# Editing a minibinder against a Prochlorococcus DUF2808 protein

The target is a DUF2808 domain-containing protein from Prochlorococcus marinus, and the sequence used may be just one domain of it. The site combines an exposed strand edge at its N terminus with a neighboring sheet face and loops.

Target sequence: MEFQWDQNSGFRRLKWFQKENKNKFRNTIYFFFRPSDRNNELIKINLAIPKTFKSTLKKEKISLCKVRIGGFEDRTKCLKDIPADIEINTEESSLRSITFYPYSPIPSNKDSYAIVFKKIFNPKRSGLYQFHSYGQPKGKTVSSYLGSWTIRID

Starting minibinder, 94 residues: GIYYKLKVDIIPDGDKYRVYLTLIEVDEDEKKGKKKEKVLGKQKFSIPSKDVSLEEVEKLFYKAYEYIKGMNNIDDISDFLISYLKNSGLKVEN

Structure prediction before any mutation:
Amino acid sequence: MEFQWDQNSGFRRLKWFQKENKNKFRNTIYFFFRPSDRNNELIKINLAIPKTFKSTLKKEKISLCKVRIGGFEDRTKCLKDIPADIEINTEESSLRSITFYPYSPIPSNKDSYAIVFKKIFNPKRSGLYQFHSYGQPKGKTVSSYLGSWTIRID
Amino acid sequence: GIYYKLKVDIIPDGDKYRVYLTLIEVDEDEKKGKKKEKVLGKQKFSIPSKDVSLEEVEKLFYKAYEYIKGMNNIDDISDFLISYLKNSGLKVEN
């Protein structure tokens, strides 16, 4: 099989926000799912983490929330925490994914939701970090790709 | 101009499909008919073949293509493909 593209082509980009982009500094990162980013109720969300994102992530630093996406006059903030079981998956001592099992399905409505890394330390290595998201629709046994976030650490 | 090629070789080998990825940057001058290719990187992984056909695996790669186009790093492409295939219900060995 062979695939071709030009350098201006891109994958499905999701909106994000971070409070601090400096390497090794403490940061809070919001990974957004807008109404347009999902077509179904979601019973599971999987966040794939790049191997190079070296940060110690503990369950108490990770949450899922209904979010107000900040703009010109308003700050980004969680409006309501979404209770969920959180599963951290490691391979060869490297964090590879985080899976969220909300106790109630994430609705297919007009609200925005976010995965939040709260007050985590940015990795030492500057660069671009690509996180991929997958959501399992209610009534399905597999997950669909929702999109990706490309986060810059300086 | 410059464009990218991703070669995907999916080879049945016993109880698995071996997947080989080669990312190539192509600099082509169409007016002069000159074409210059540079391998940017290679990656590999395996998919247990017990519960999935080669055709089903190939279909998943064609679907994943829409999301990997625009990438220029083989490790990013490989990481995405591995996560995509796992979330589609396949097992992947690296």

At the start, the binder's first strand pairs with target M1, F3 and W5. Its first helix helps cover those side chains, while its second lies across target H132, Y134 and Y145. Every structure and binding outcome here comes from computational prediction, with nothing measured.

## 1. I77→V and S88→A

Think of I77→V with S88→A as a predicted upgrade to binding. This pair becomes the current lead.

Both sit in the binder's second helix. I77 rests against target W5, which the shorter valine only grazes. S88 brushes target V142, and alanine brushes target S143 as well. These faint contacts don't explain the gain, though alanine's preference for helices may contribute.

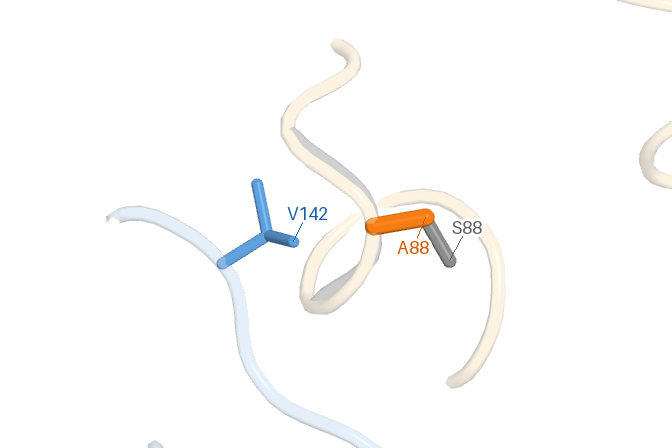
S88→A beside target V142, with the old side chain gray, the new one orange and target residues blue. Only one of the repeated predictions is pictured each time, with dashes for its possible hydrogen bonds; only those that persist from model to model count as bonds in the text.

## 2. E58→K and D76→W

E58→K and D76→W, within the binding region, strongly favor predicted binding. Both carry forward into the current lead.

Position 58, in the first helix, lies against target M1 with either charge. In the second helix, D76 hardly reaches target Q130, whereas tryptophan spreads over target L128, Q130 and T150 and hydrogen-bonds through its backbone to target H132. Binder I2 and K69 also gain backbone bonds to target Q7 and F11, respectively. Covering more sheet with a broad ring plausibly helps, but this step cannot separate that from the charge reversal.

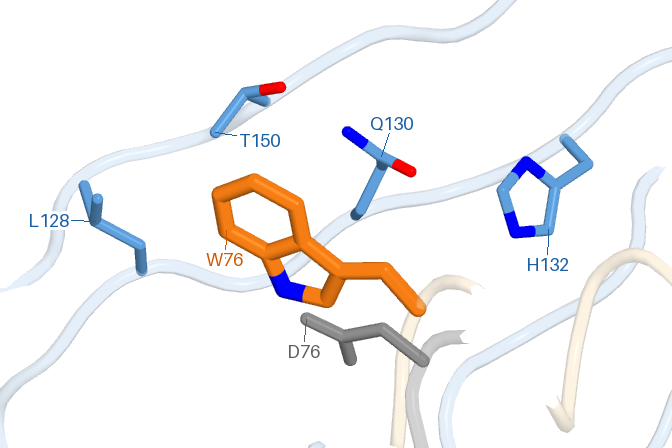
D76→W with target L128, Q130, H132 and T150.

## 3. F80→S and N87→Y

Consider F80→S with N87→Y. Relative to the current lead, predicted affinity is sharply lowered, and the pair is dropped.

In the second helix, F80 nestles among target H132, Y134 and Y145. N87 hydrogen-bonds to target N46 and pairs backbones with target S143. The variant has no reliable placement, so its contacts can't be read. Removing a central ring and enlarging a snug polar residue could each be responsible.

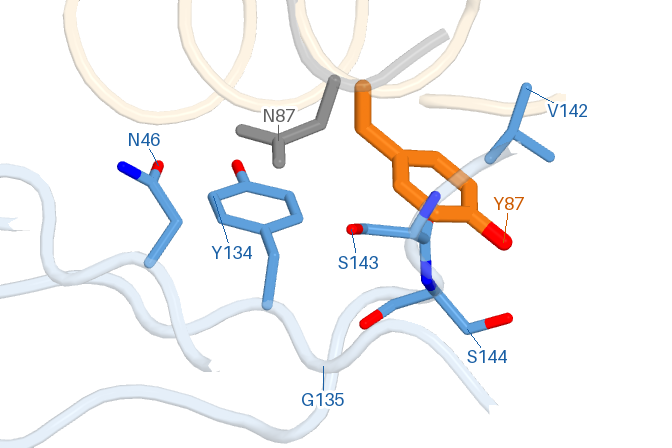
N87→Y, laid onto the earlier design's pose, near target N46, Y134, V142 and S143.

## 4. I2→H and G70→Y

For the I2→H, G70→Y variant, modelled binding deteriorates greatly. The current lead stays.

I2, in the first strand, contacts target Q7 and bonds to its backbone, while histidine only skims it. Tyrosine at loop position 70 leans on target S9 and F11, which glycine scarcely touches, but neighboring binder K69 loses its backbone bond to target F11. The loop may need glycine's flexibility, or the frayed strand pairing may be the cost.

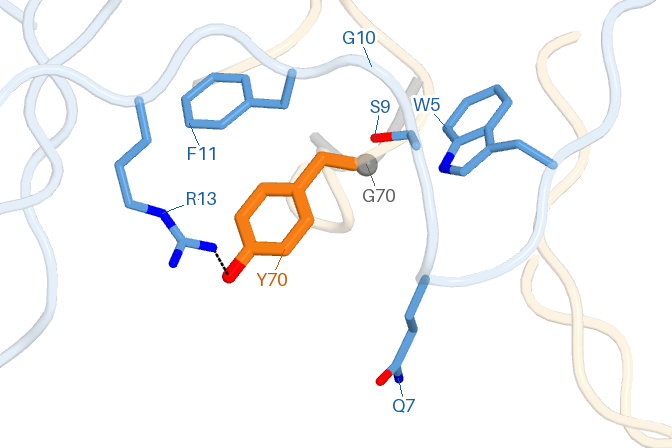
G70→Y near target W5, S9, G10 and F11.

## 5. M71→S and D79→E

Think of M71→S with D79→E as a large predicted downgrade. Neither is kept.

The binder's loop residue M71 bridges target F11 and H132. Serine keeps the F11 contact and adds a backbone bond to target W5, but no longer reaches H132. In the second helix, glutamate extends beyond D79's glancing contacts to meet target P50 and L95 and bond to the target K51 backbone. Those additions evidently fall short, perhaps because methionine's greasy filling between rings matters more.

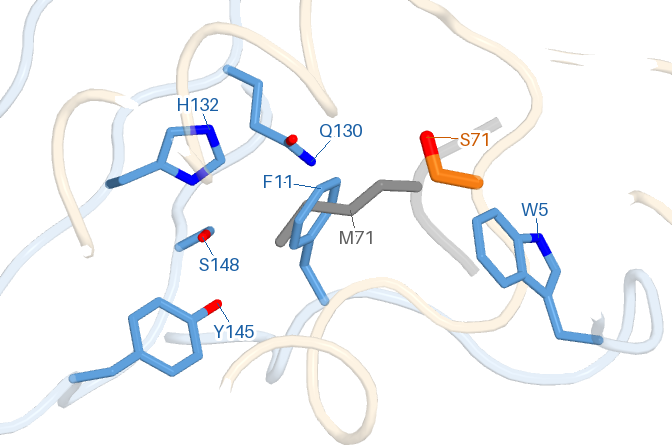
M71→S among target W5, F11, H132 and Y145.

## 6. Y67→H and K69→R

Y67→H and K69→R, at the interface, have a roughly neutral influence on predicted binding. The current lead is unchanged.

Y67, in the first helix, touches target R12 and Y145, and histidine keeps only Y145. In the loop, arginine reproduces lysine's contact with target W5 and its backbone bond to target F11, as suits another long, positive side chain. The binder's I2 backbone bond to target Q7 disappears without evident cost.

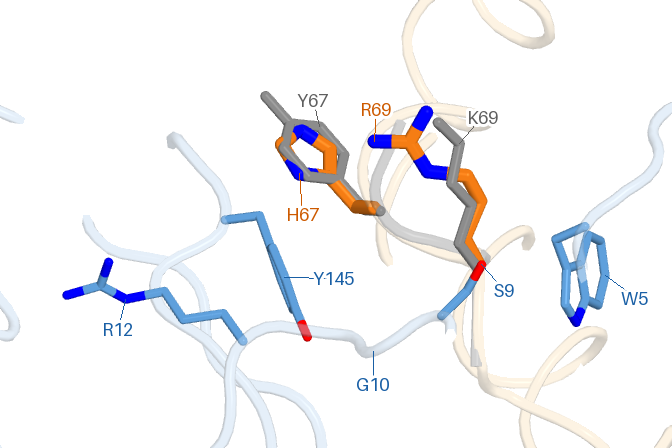
K69→R and Y67→H near target W5, R12 and Y145.

## 7. E28→D and W76→D

Consider E28→D with W76→D. Against the current lead, computed affinity is neither clearly raised nor lowered, so neither edit is adopted.

Position 28, in the second strand, makes no lasting target contact either way. Aspartate at 76 gives up target L128 and T150 but retains target Q130 and the backbone bond to target H132. The ring seems dispensable here, which cautions against crediting it alone for step 2.

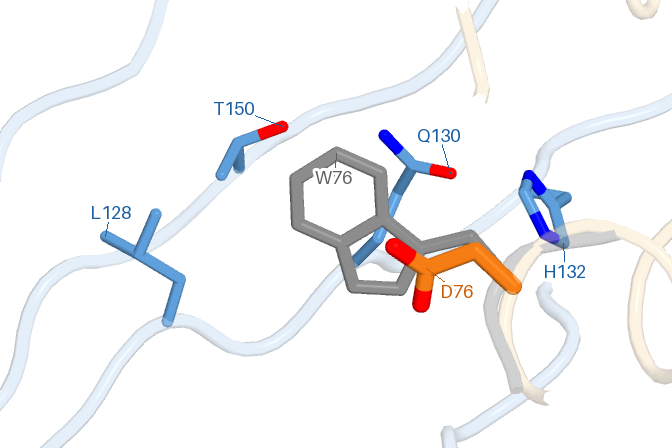
W76→D beside target L128, Q130, H132 and T150.

## 8. Y67→H and W76→D

For the Y67→H, W76→D variant, predicted binding deteriorates, and the current lead holds.

Histidine again loses target R12. Aspartate loses target L128 and T150, and this time the bond to target H132 too. Each edit has appeared in a neutral pair, so small losses may be adding up, or their earlier partners may have compensated.

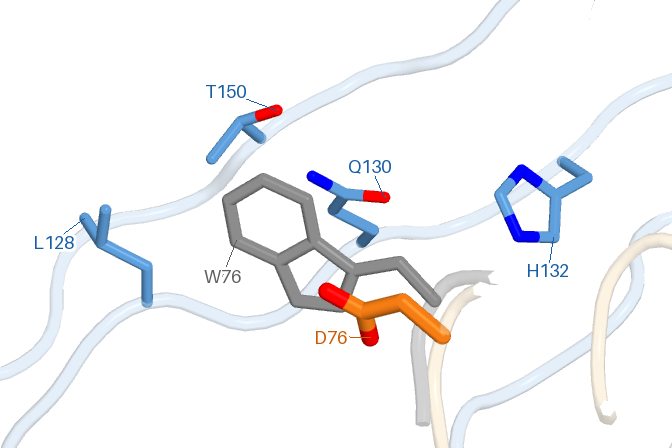
W76→D with target L128, Q130, H132 and T150.

## 9. F80→I and N87→H

Think of F80→I with N87→H as a major downgrade to predicted binding. The pair is set aside.

As in step 3, the variant cannot be placed with confidence. Isoleucine is hydrophobic but lacks a flat face for the target's aromatic cluster, and histidine is polar but bulkier than asparagine beside target N46. Shape probably matters, though these positions again change together.

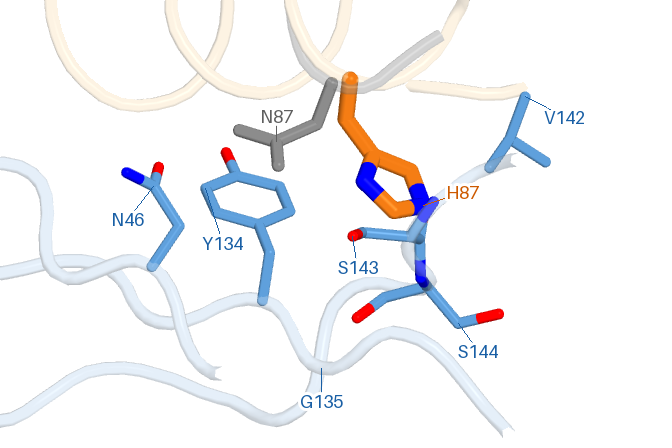
N87→H, superimposed on the earlier design's pose, near target N46, Y134 and S143.

## 10. F61→M and K69→W

F61→M and K69→W, within the binding region, disfavor modelled binding. The current lead remains.

Methionine in the first helix still meets target M1. Tryptophan in the loop preserves the contact with target W5 and the bond to target F11, and adds target S9. The contacts don't account for the decline; losing a rigid ring at 61 or a charge at 69 might.

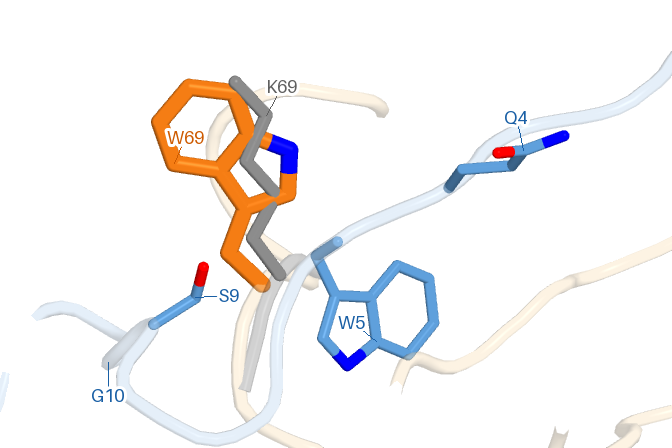
K69→W near target Q4, W5, S9 and G10.

## 11. Y62→T and Y67→V

Consider Y62→T with Y67→V. Predicted affinity drops far below the current lead's, and both are discarded.

Y62 covers target M1 and F3, while threonine holds neither. Valine keeps target Y145 and trades target R12 for G10 and F11. Binder L6 also loses side-chain contact with target F3. Uncovering that hydrophobic patch is a likely cost, and both new residues are β-branched, which could weaken the first helix.

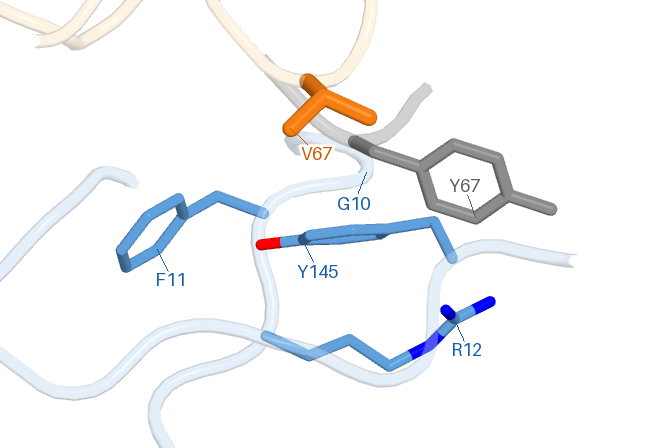
Y67→V with target G10, F11, R12 and Y145.

## 12. W76→D and A88→Q

For the W76→D, A88→Q variant, computed binding deteriorates steeply. Nothing carries forward.

Aspartate keeps the same contacts as in step 7. Glutamine replaces alanine's light touch on target V142 with a bond to the target S143 backbone, while binder N72 loses its bond to target W5. Since W76→D is tolerated in step 7, suspicion falls on glutamine, which may be too long beside this target loop.

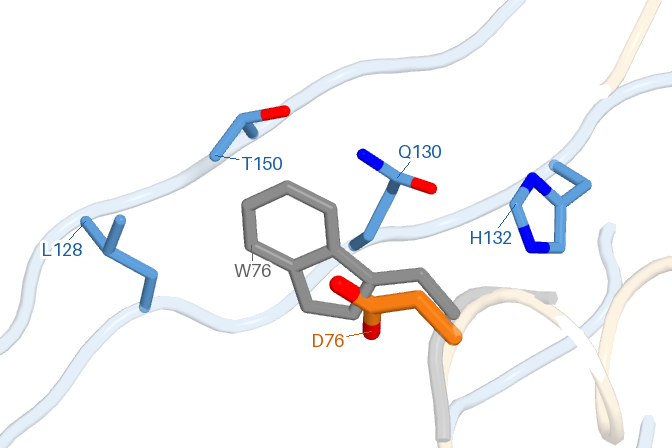
W76→D near target L128, Q130, H132 and T150.

## 13. L6→F and D79→S

Think of L6→F with D79→S as a severe predicted downgrade. The current lead stands.

In the first strand, phenylalanine keeps leucine's backbone bond to target F3 and its contacts with target F3 and W5. Serine, like D79, only skirts the target. However, binder I2 loses its bond to target Q7, and binder V8 its side-chain contact with target M1. The larger ring may be unsettling both ends of the strand.

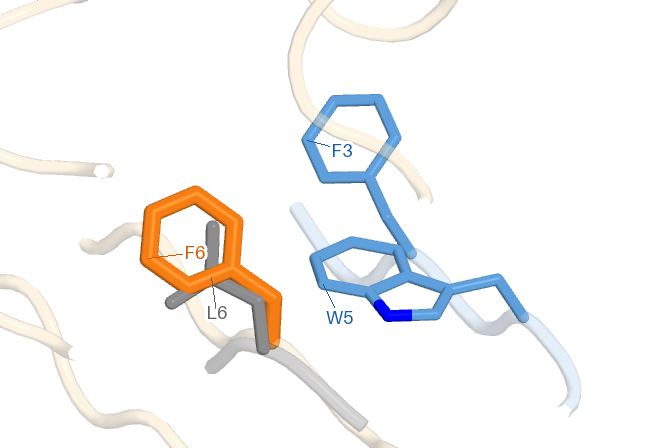
L6→F beside target F3 and W5.

## 14. Y3→S and N87→L

Y3→S and N87→L, at the interface, strongly disfavor predicted binding and are not retained.

Serine in the first strand swaps tyrosine's packing against target Q4 for a hydrogen bond, and binder K5 loses its salt bridge to target E2. Leucine still touches target N46 and Y134, but the bonds to target N46 and S143 vanish. Leucine is close to asparagine in size, so the missing amide may matter, although the strand is disturbed too.

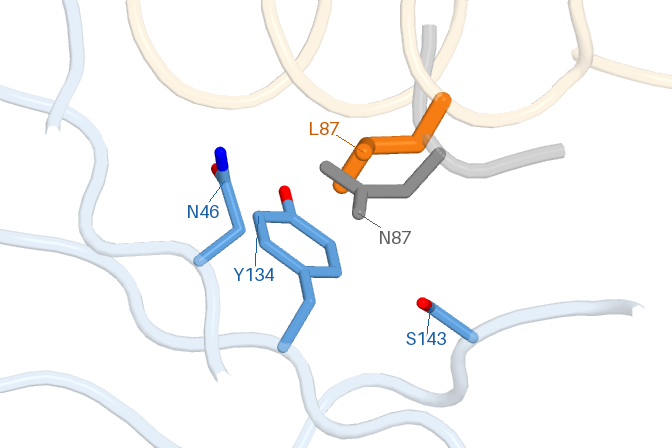
N87→L with target N46, Y134 and S143.

## 15. K5→Q and S83→M

Consider K5→Q with S83→M. Expected affinity is much lower than the current lead's, so the pair is dropped.

Glutamine in the first strand bonds to target Q4 but forfeits the salt bridge to target E2. Methionine in the second helix reaches target A48 but cannot replace serine's hydrogen bond to target Y134, and binder Y84 loses its backbone bond to that tyrosine. Either loss of polar pairing could explain the result.

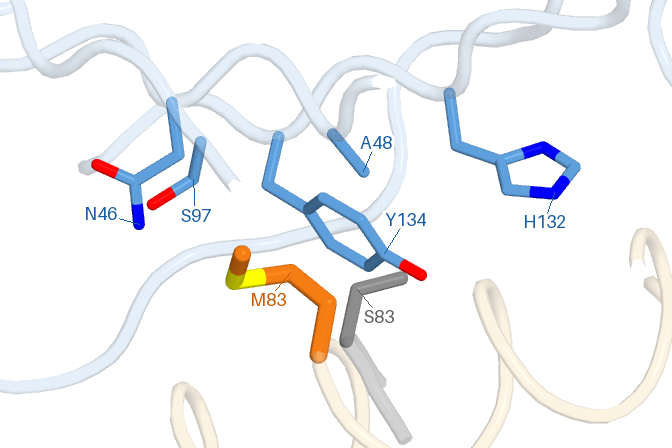
S83→M near target N46, A48, H132 and Y134.

## 16. E66→L and S83→H

For the E66→L, S83→H variant, modelled binding deteriorates, leaving the current lead in place.

E66, in the first helix, grazes target R12, while leucine has no stable contact. Histidine, like methionine, touches target A48 and Y134 without serine's hydrogen bond. That shared loss suggests a small hydroxyl suits position 83, though neither step isolates it.

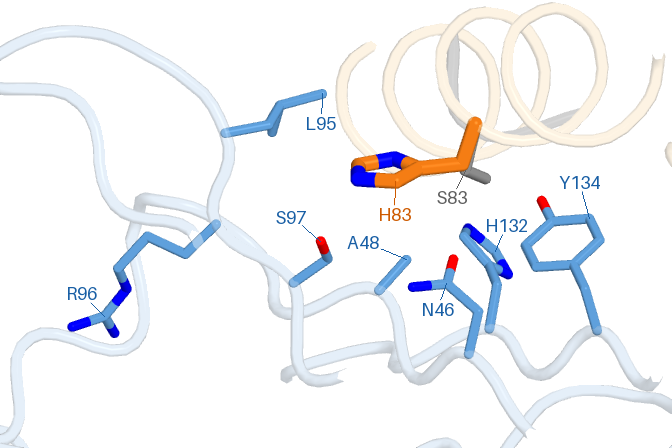
S83→H near target N46, A48, H132 and Y134.

## What this target wants from a binder

The best design is the one from step 2, carrying E58→K, D76→W, I77→V and S88→A. Its interface is confidently modelled, and it is predicted to bind far better than the start.

Final sequence: GIYYKLKVDIIPDGDKYRVYLTLIEVDEDEKKGKKKEKVLGKQKFSIPSKDVSLEEVKKLFYKAYEYIKGMNNIDWVSDFLISYLKNAGLKVEN

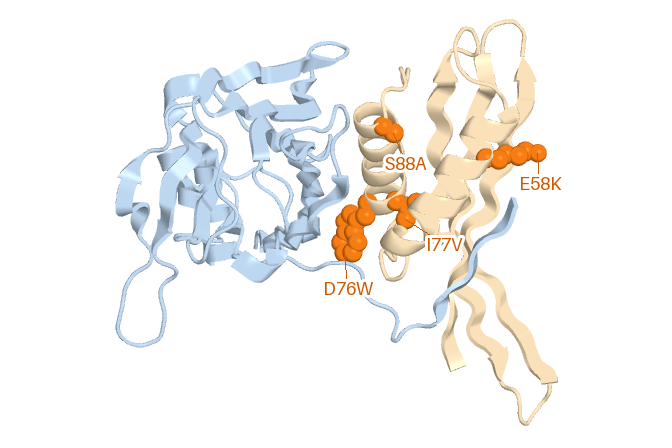
The whole final complex, target pale blue and binder pale orange, with side chains that differ from the start as orange spheres.

Because edits come in pairs, preferences at single positions are inferences. Along the target's N-terminal edge, the predictions favor a binder strand paired through I2, Y4, L6 and V8, with lysine at 5 for target E2. They also favor hydrophobic cover for target M1, F3 and W5 from binder L6, F61 and Y62. The binder's loop fares best with lysine or arginine at 69, glycine at 70 and methionine at 71.

On the sheet face, the predictions favor a flat aromatic at binder position 80 against target H132, Y134 and Y145. Around it they prefer a small hydroxyl at 83 for target Y134, an amide at 87 for target N46, and a small residue at 88. Binder W76 and Y67 add coverage that seems expendable separately, but not together.

The predictions argue against trimming the hydrophobic cover, adding bulk at binder positions 6, 70, 83, 87 or 88, and gaining new contacts at the expense of established hydrogen bonds.